Nanobody Edits at the Surface of a Solobacterium Tetraphosphatase

A tryptophan, its broad indole ring presented by a strand, was the landmark of this site on the asymmetrical bis(5'-nucleosyl)-tetraphosphatase from Solobacterium. The site also took in a helix and neighboring loops, and the binder was a nanobody (VHH). All structures and binding effects described here were computed, and none was measured.

Target sequence: MKKEKSCGAIVYRKQEGVIQFLLIHQALGHWTFPKGHVEDGETEQQTAYREIIEETGVEVSFEDGFRVVNTYSPKEDTLKDVIFFLAQPIGGHEEPQPSEVSDVRWLTCVEAHAIITYPSDRALLKKAIDHIRLRGDWKEY

Starting nanobody: QVQLQESGGGLVQPGGSLRLSCAASGSIDDSYIIGWYRQPPGKQREWVATIAGTWLKLYADSVKGRFAISRDNAKNTVYLQMNDLKPEDTAVYYCNAPHDEEISWGQGTQVTVSS

Predicted complex (target, then binder):
């Protein structure tokens, strides 16, 4: 059994009272959160930070108290963990990675829920929303 | 297994209009997120538009305001209305309906915008 590991984040911001989430459109057609494979010597957050800036151009700061693992089998003899953190933008400029990402977009909760391709990513979005609401920062649009 | 068939391409003069169709062979419902893509001559395939459900429609900046994506679930068909066509819109157009982890490409339809 081969094991693979990727790390990424749900990146959110508050823009004019509305919470928005950073989504990418992968060149093959999926709308999802930014993530990618761990490289040797990286921590999980180092991987997530690097992959988010590579794919989206956005620099982030991670929040404590949120770490969610999605596990699945991408092929017969492989088990993959994808670790997601919660983050907010602190810099950079939205710039899709040319060969892999066709669009980078900030979407409201309703828009993100509608356009996310995978059910597991929609469930992940709900967990992030619940976490943000517990902090008292949430306003529904 | 859903198969996609593009149609509606052709030769048109600048400023003209075309409507492309993406017909699915199997039943599709609102959970399918459907996109249009195009491959200009000598270039890589690029994203054009996405529709989620019947209401959320996103467009690449290059076509925003000129193209309109829509779907008719009763006909299992997604449309791309292309108005004010320009020579740079010349490409083979493809639709894609990723559902779960499978990627499904149509055959493509040629659009040529020329004087």

Numbering runs sequentially along each chain, without an antibody scheme. Initially, the nanobody's Trp47, Thr50 and Leu58 met that tryptophan, target Trp31, while its Trp55 rested against the helix at target Val110, Glu111 and Ala114. Every edit was made in the nanobody, and each mutant was built from and compared with the baseline, the best design up to that point.

(1) The first mutant was p.Ile33Phe + p.Tyr59Leu. Ile33, in CDR1, had rested on target Ile115, and the backbone of Tyr59, in CDR2, had hydrogen-bonded to target Arg105. The pair was predicted to diminish binding sharply, and no reliable binding mode emerged. The phenyl ring may have crowded the helix, although either edit could have been responsible.

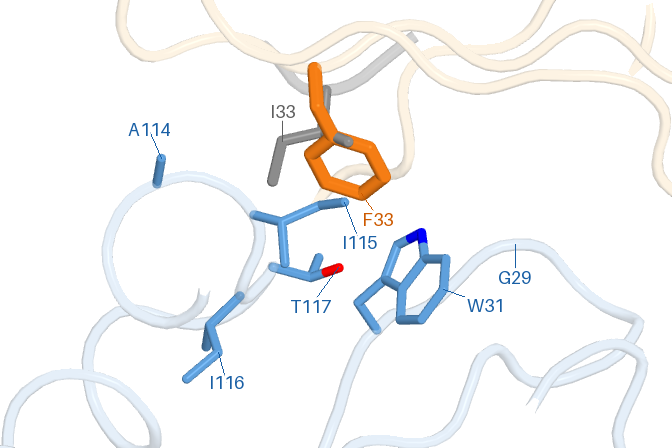
The p.Ile33Phe edit near target Trp31, Ala114 and Ile115, with the old side chain gray, the new one orange and target residues blue. Dashes in these pictures mark polar contacts in a single prediction; the text goes by what most predictions agree on, which may be fewer bonds.

(2) In p.Leu56Arg + p.Tyr59Asp, Tyr59 changed along with CDR2's Leu56, which had lain against target Glu111 and Ile115. The calculation strongly disfavored this mutant and could not place it with confidence. Arginine might have paired with the glutamate, but any such gain apparently failed to offset the loss of the leucine, the tyrosine or both.

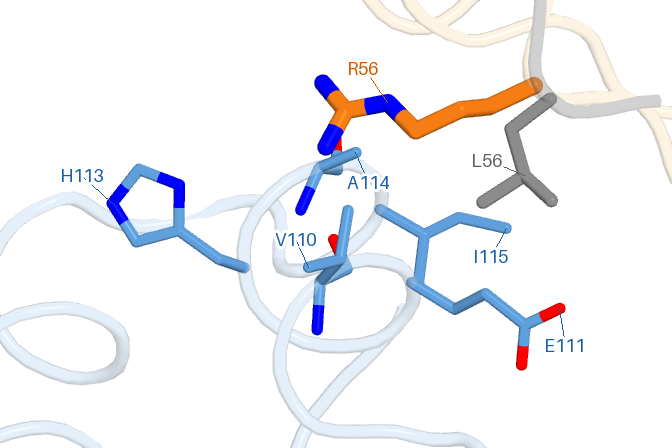
The p.Leu56Arg edit, laid onto the baseline pose, beside target Glu111, Ala114 and Ile115.

(3) Next, p.Ala52Gln + p.Pro98Thr altered a CDR2 contact with target Ala114 and Ile115 and a CDR3 contact with target Gly29 and His30. These edits were expected to reduce affinity greatly, and the pose became uncertain. Both put polar groups where nonpolar ones had packed, a possible cost at either position.

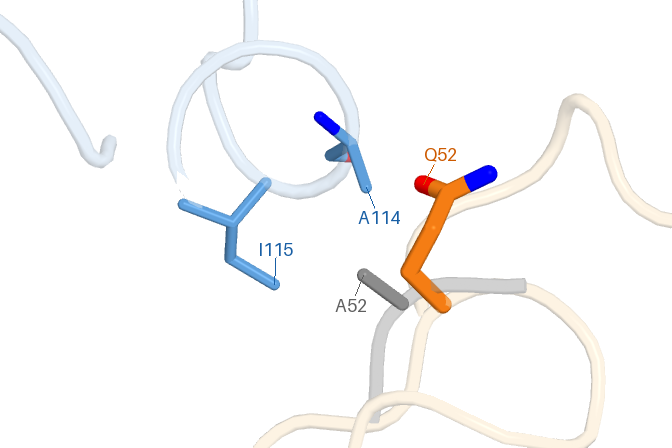
The p.Ala52Gln edit beside target Ala114 and Ile115.

(4) The mutant p.Leu56His + p.Asp100Val replaced the leucine on target Glu111 and Ile115 and a CDR3 aspartate that only grazed target His30, Thr117 and Tyr118. The modelled interaction got much weaker, with no dependable arrangement of the chains. Histidine, like arginine, may have been a poor substitute for leucine's greasy surface, but neither was tested alone.

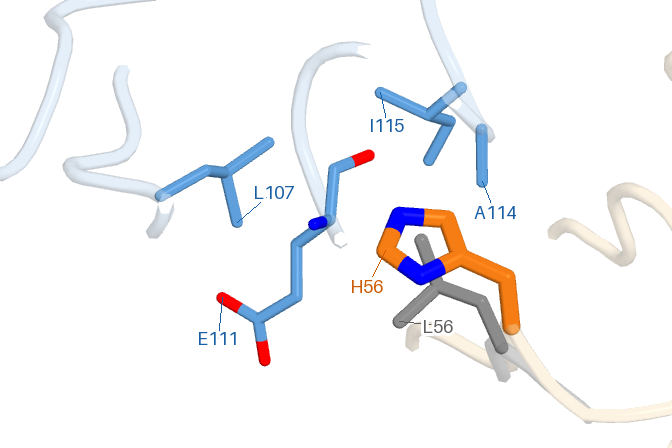
The p.Leu56His edit, superimposed on the baseline pose, near target Glu111, Ala114 and Ile115.

(5) With p.Ile33Val + p.Ala52Lys, two neighbors of target Ile115 changed, the alanine having also touched target Ala114. The combination was predicted to diminish binding. Val33 still reached Ile115, whereas Lys52 left it, packing on Ala114 and hydrogen-bonding to that residue's backbone. Nanobody Trp55 also lost target Val110, suggesting that the longer side chain had shifted CDR2.

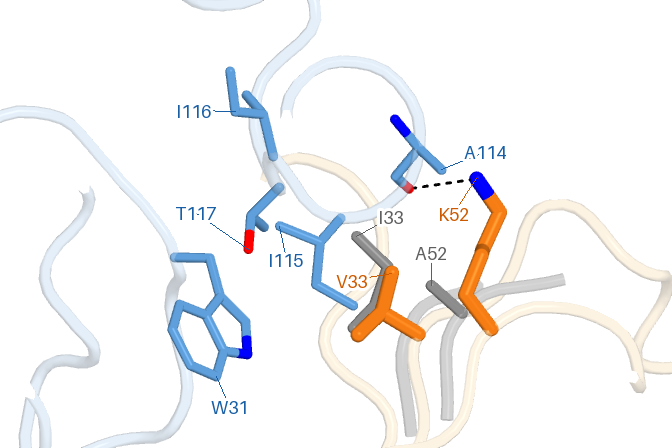
The p.Ile33Val + p.Ala52Lys edits around target Ala114, Ile115 and Thr117.

(6) The single edit p.Leu58Arg concerned a CDR2 leucine nestled against target Trp31, Arg105 and Ile115. It was heavily disfavored by the calculation, which found no convincing complex. A positive charge beside Arg105, replacing compact hydrophobic packing, was a plausible cause.

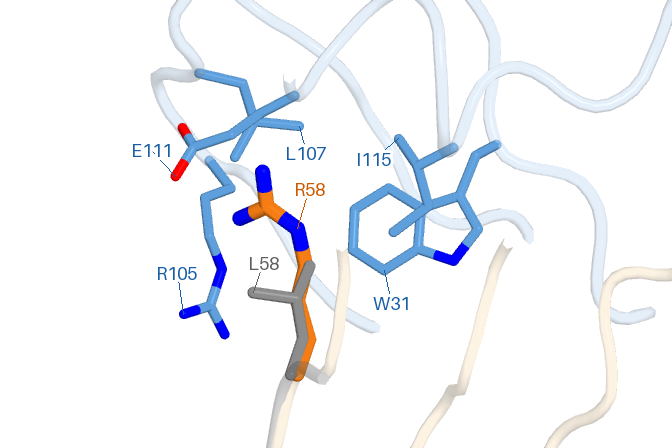
The p.Leu58Arg edit, laid onto the baseline pose, among target Trp31, Arg105 and Ile115.

(7) Both edits of p.Pro98Val + p.Ile103Val lay in CDR3, where the proline had touched target Gly29 and His30, and the isoleucine target Leu28 and His30. The pair was expected to enhance affinity and became the baseline. Val98 kept the proline's partners and added target Thr117, while Val103 retained only His30. Elsewhere, nanobody Asn96 hydrogen-bonded to the backbone of target Leu28, and nanobody Asp100 met target Pro119 and formed a salt bridge with target Arg122. Removing proline's backbone constraint may have let the loop settle, though the two edits were not separated.

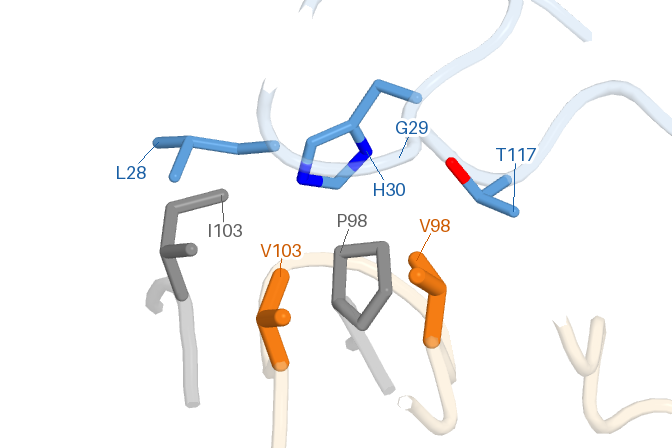
The p.Pro98Val + p.Ile103Val edits facing target Leu28, Gly29, His30 and Thr117.

(8) On its own, p.Ala52Ile enlarged the methyl group that sat against target Ala114 and Ile115. A large drop in affinity was predicted, and no trustworthy pose remained. Since isoleucine is nonpolar, size was the likelier problem, consistent with the glutamine and lysine mutants. The flexible lysine may have bent aside where branched isoleucine could not.

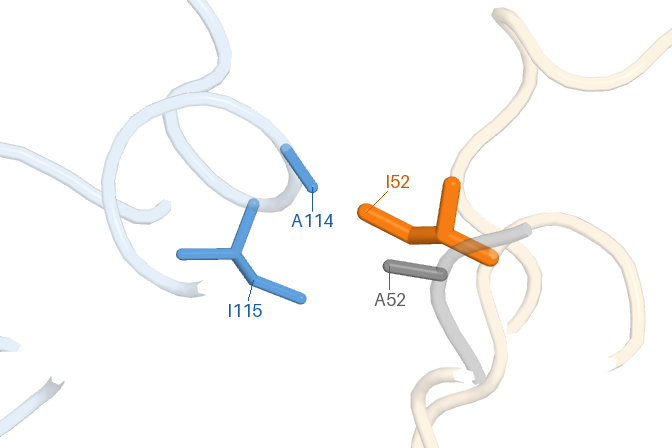
The p.Ala52Ile edit next to target Ala114 and Ile115.

(9) The edit p.Asp100Gly removed the side chain that now touched target Pro119 and paired with target Arg122. The modelled interaction got stronger, and the glycine was carried forward. Its backbone hydrogen-bonded to target His30, although nanobody Val103 lost contact with that histidine. Glycine's conformational freedom probably allowed a main-chain fit worth more than the salt bridge.

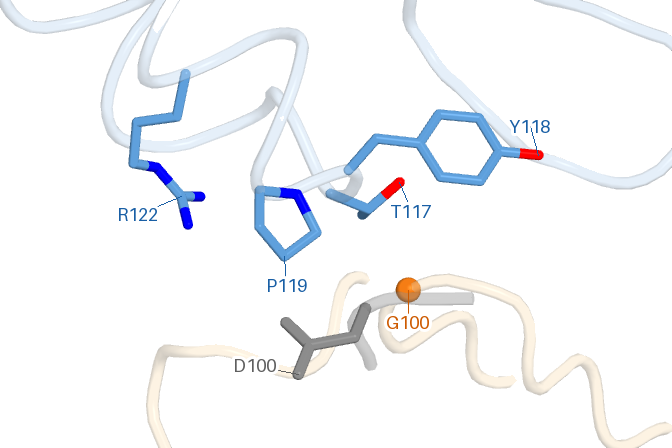
The p.Asp100Gly edit near target Thr117, Tyr118, Pro119 and Arg122.

(10) In p.Leu58Asp + p.Tyr59Gln, the leucine on target Trp31, Arg105 and Ile115 changed together with the tyrosine whose backbone bonded to Arg105. Binding was predicted to diminish severely, and the nanobody could not be reliably positioned. Even a charge complementary to Arg105 seemed no replacement for hydrophobic packing, though the glutamine may have contributed.

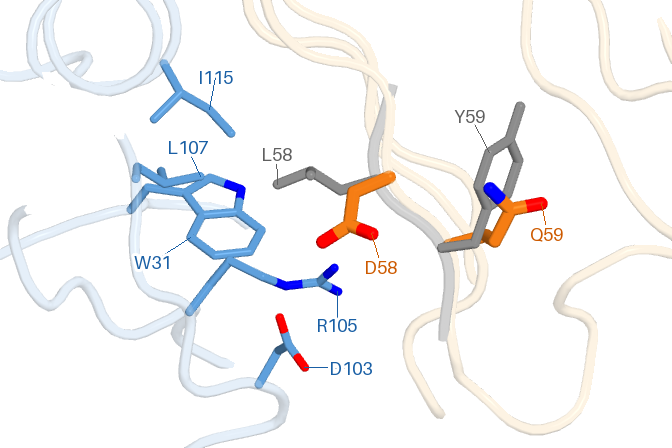
The p.Leu58Asp + p.Tyr59Gln edits, superimposed on the baseline pose, near target Trp31, Arg105 and Ile115.

(11) The mutant p.Leu58Met + p.Val98Ala changed the same leucine and the valine lying on target Gly29, His30 and Thr117. It was expected to reduce affinity substantially. Met58 held Trp31 and Arg105 but missed Ile115, and Ala98 merely brushed Thr117. Nanobody Thr50 came off Trp31, and the hydrogen bonds from nanobody Asn96 and Gly100 disappeared. Alanine was perhaps too small to brace CDR3, but both halves of the interface had suffered.

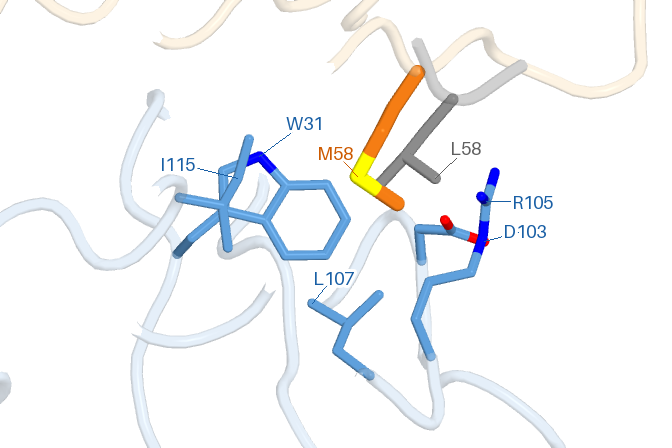
The p.Leu58Met edit among target Trp31, Arg105 and Ile115.

(12) Then p.Gly53Lys + p.His99Arg changed a CDR2 and a CDR3 residue, neither in steady contact with the target. The pair was predicted to boost binding, and both edits entered the baseline. Lys53 packed on target Ala114, and Arg99 lightly touched target Thr117. Long side chains may have extended the rim of the interface, but these modest contacts did not fully explain the gain or assign it to one edit.

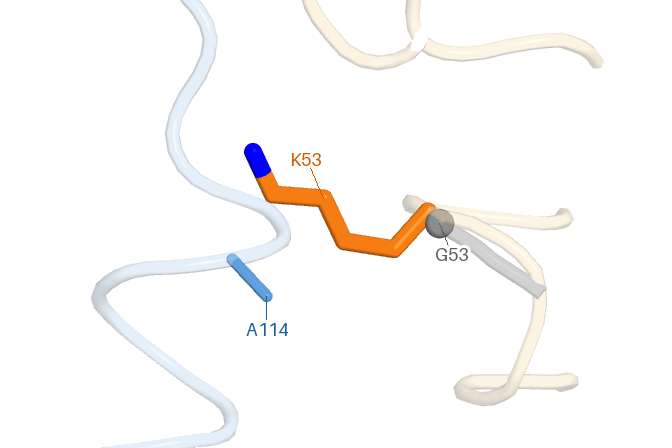
The p.Gly53Lys edit beside target Ala114.

(13) In p.Leu58Met + p.Tyr59Val, the leucine on target Trp31, Arg105 and Ile115 was again edited with its backbone-bonded neighbor. The calculation disfavored the mutant. Both positions kept their contacts, including the main-chain bond to Arg105, but nanobody Thr50 lost Ile115. A subtle packing shift was possible, and the contacts said little more.

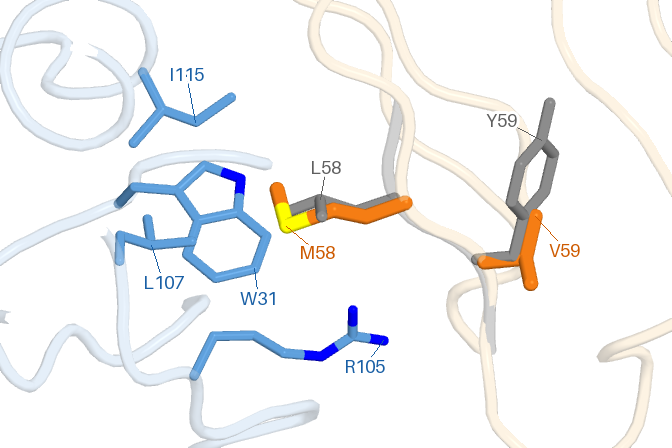
The p.Leu58Met + p.Tyr59Val edits near target Trp31, Arg105 and Ile115.

(14) The mutant p.Thr50Ile + p.Gly100Arg replaced a CDR2 threonine on target Trp31 and Ile115 and the glycine, whose backbone by now bonded to both target His30 and the main chain of target Thr117. The modelled interaction got far weaker. Ile50 kept its partners, and Arg100 retained the His30 bond and touched target Pro119, but the Thr117 bond vanished. Nanobody Trp47, Leu58 and Val98 lost target Trp31, Arg105 and Thr117, respectively. Added bulk at either position may have pried the surfaces apart.

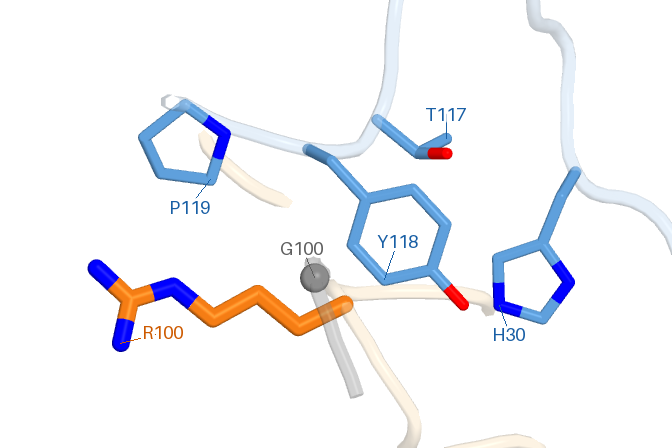
The p.Gly100Arg edit near target His30, Thr117, Tyr118 and Pro119.

(15) Alone, p.Leu58Asn put an amide of similar size in place of the leucine against target Trp31, Arg105 and Ile115. It was expected to reduce affinity drastically, and no credible pose was found. With size and charge largely excluded, polarity was the likely cause, in keeping with the arginine and aspartate mutants.

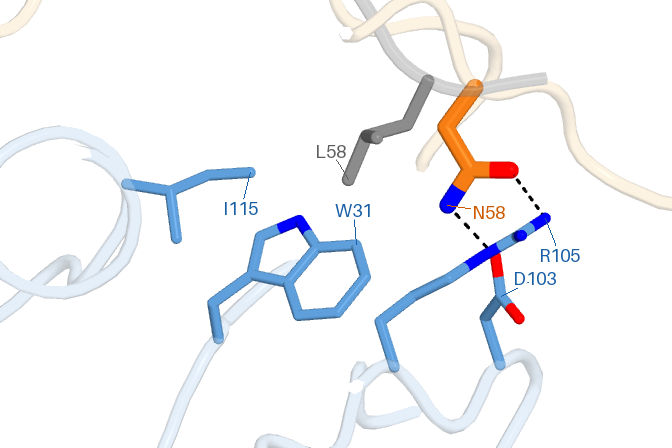
The p.Leu58Asn edit among target Trp31, Arg105 and Ile115.

(16) In p.Ile33His + p.Leu58Met, that leucine changed alongside the isoleucine, which now rested on target Ile115 and Thr117. These edits were predicted to diminish binding. His33 kept its packing and hydrogen-bonded to the backbone of target Ala114 and Ile115, while Met58 added target Leu107. However, nanobody Thr50 lost Trp31 and Ile115, and nanobody Ala52 lost Ala114. The new contacts apparently came at the expense of their neighbors' fit.

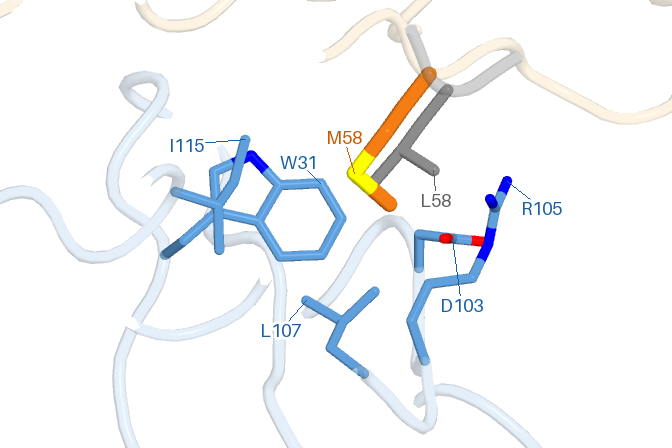
The p.Leu58Met edit near target Trp31, Arg105, Leu107 and Ile115.

The best design was mutant 12, carrying p.Gly53Lys + p.Pro98Val + p.His99Arg + p.Asp100Gly + p.Ile103Val. Its interface was modelled with confidence, and the calculation favored it greatly over the starting nanobody.

Final nanobody: QVQLQESGGGLVQPGGSLRLSCAASGSIDDSYIIGWYRQPPGKQREWVATIAKTWLKLYADSVKGRFAISRDNAKNTVYLQMNDLKPEDTAVYYCNAVRGEEVSWGQGTQVTVSS

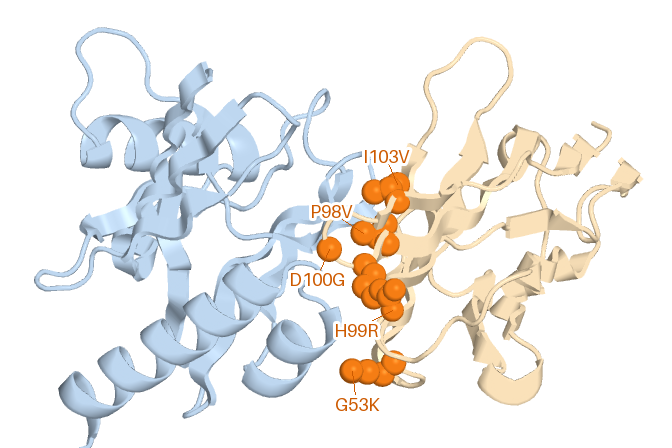
The final complex, with the target pale blue, the nanobody pale orange and side chains that differ from the start as orange spheres.

The predictions favored a snug, largely nonpolar surface over target Trp31, Ala114 and Ile115, supplied by nanobody Ile33, Thr50, Ala52, Leu56 and Leu58. Nanobody Tyr37 and Trp47 at target His25, and Trp55 on the helix, flanked this patch but were never varied. Position 52 needed to stay small and position 58 hydrophobic. Methionine at 58 preserved a pose, but none of the paired mutants containing it beat its baseline. Nor did any mutant replacing Ile33, Thr50, Leu56 or Tyr59, though those edits were never isolated.

Against the target's Leu28 to His30 and Thr117, the calculation preferred a close-fitting CDR3, with valine at 98 and glycine at 100 permitting backbone hydrogen bonds. Long basic side chains were accommodated at rim positions 53 and 99. The changes to avoid, on these predictions, were bulk at 52, polarity or charge at 58, and new hydrogen bonds gained at the cost of existing packing.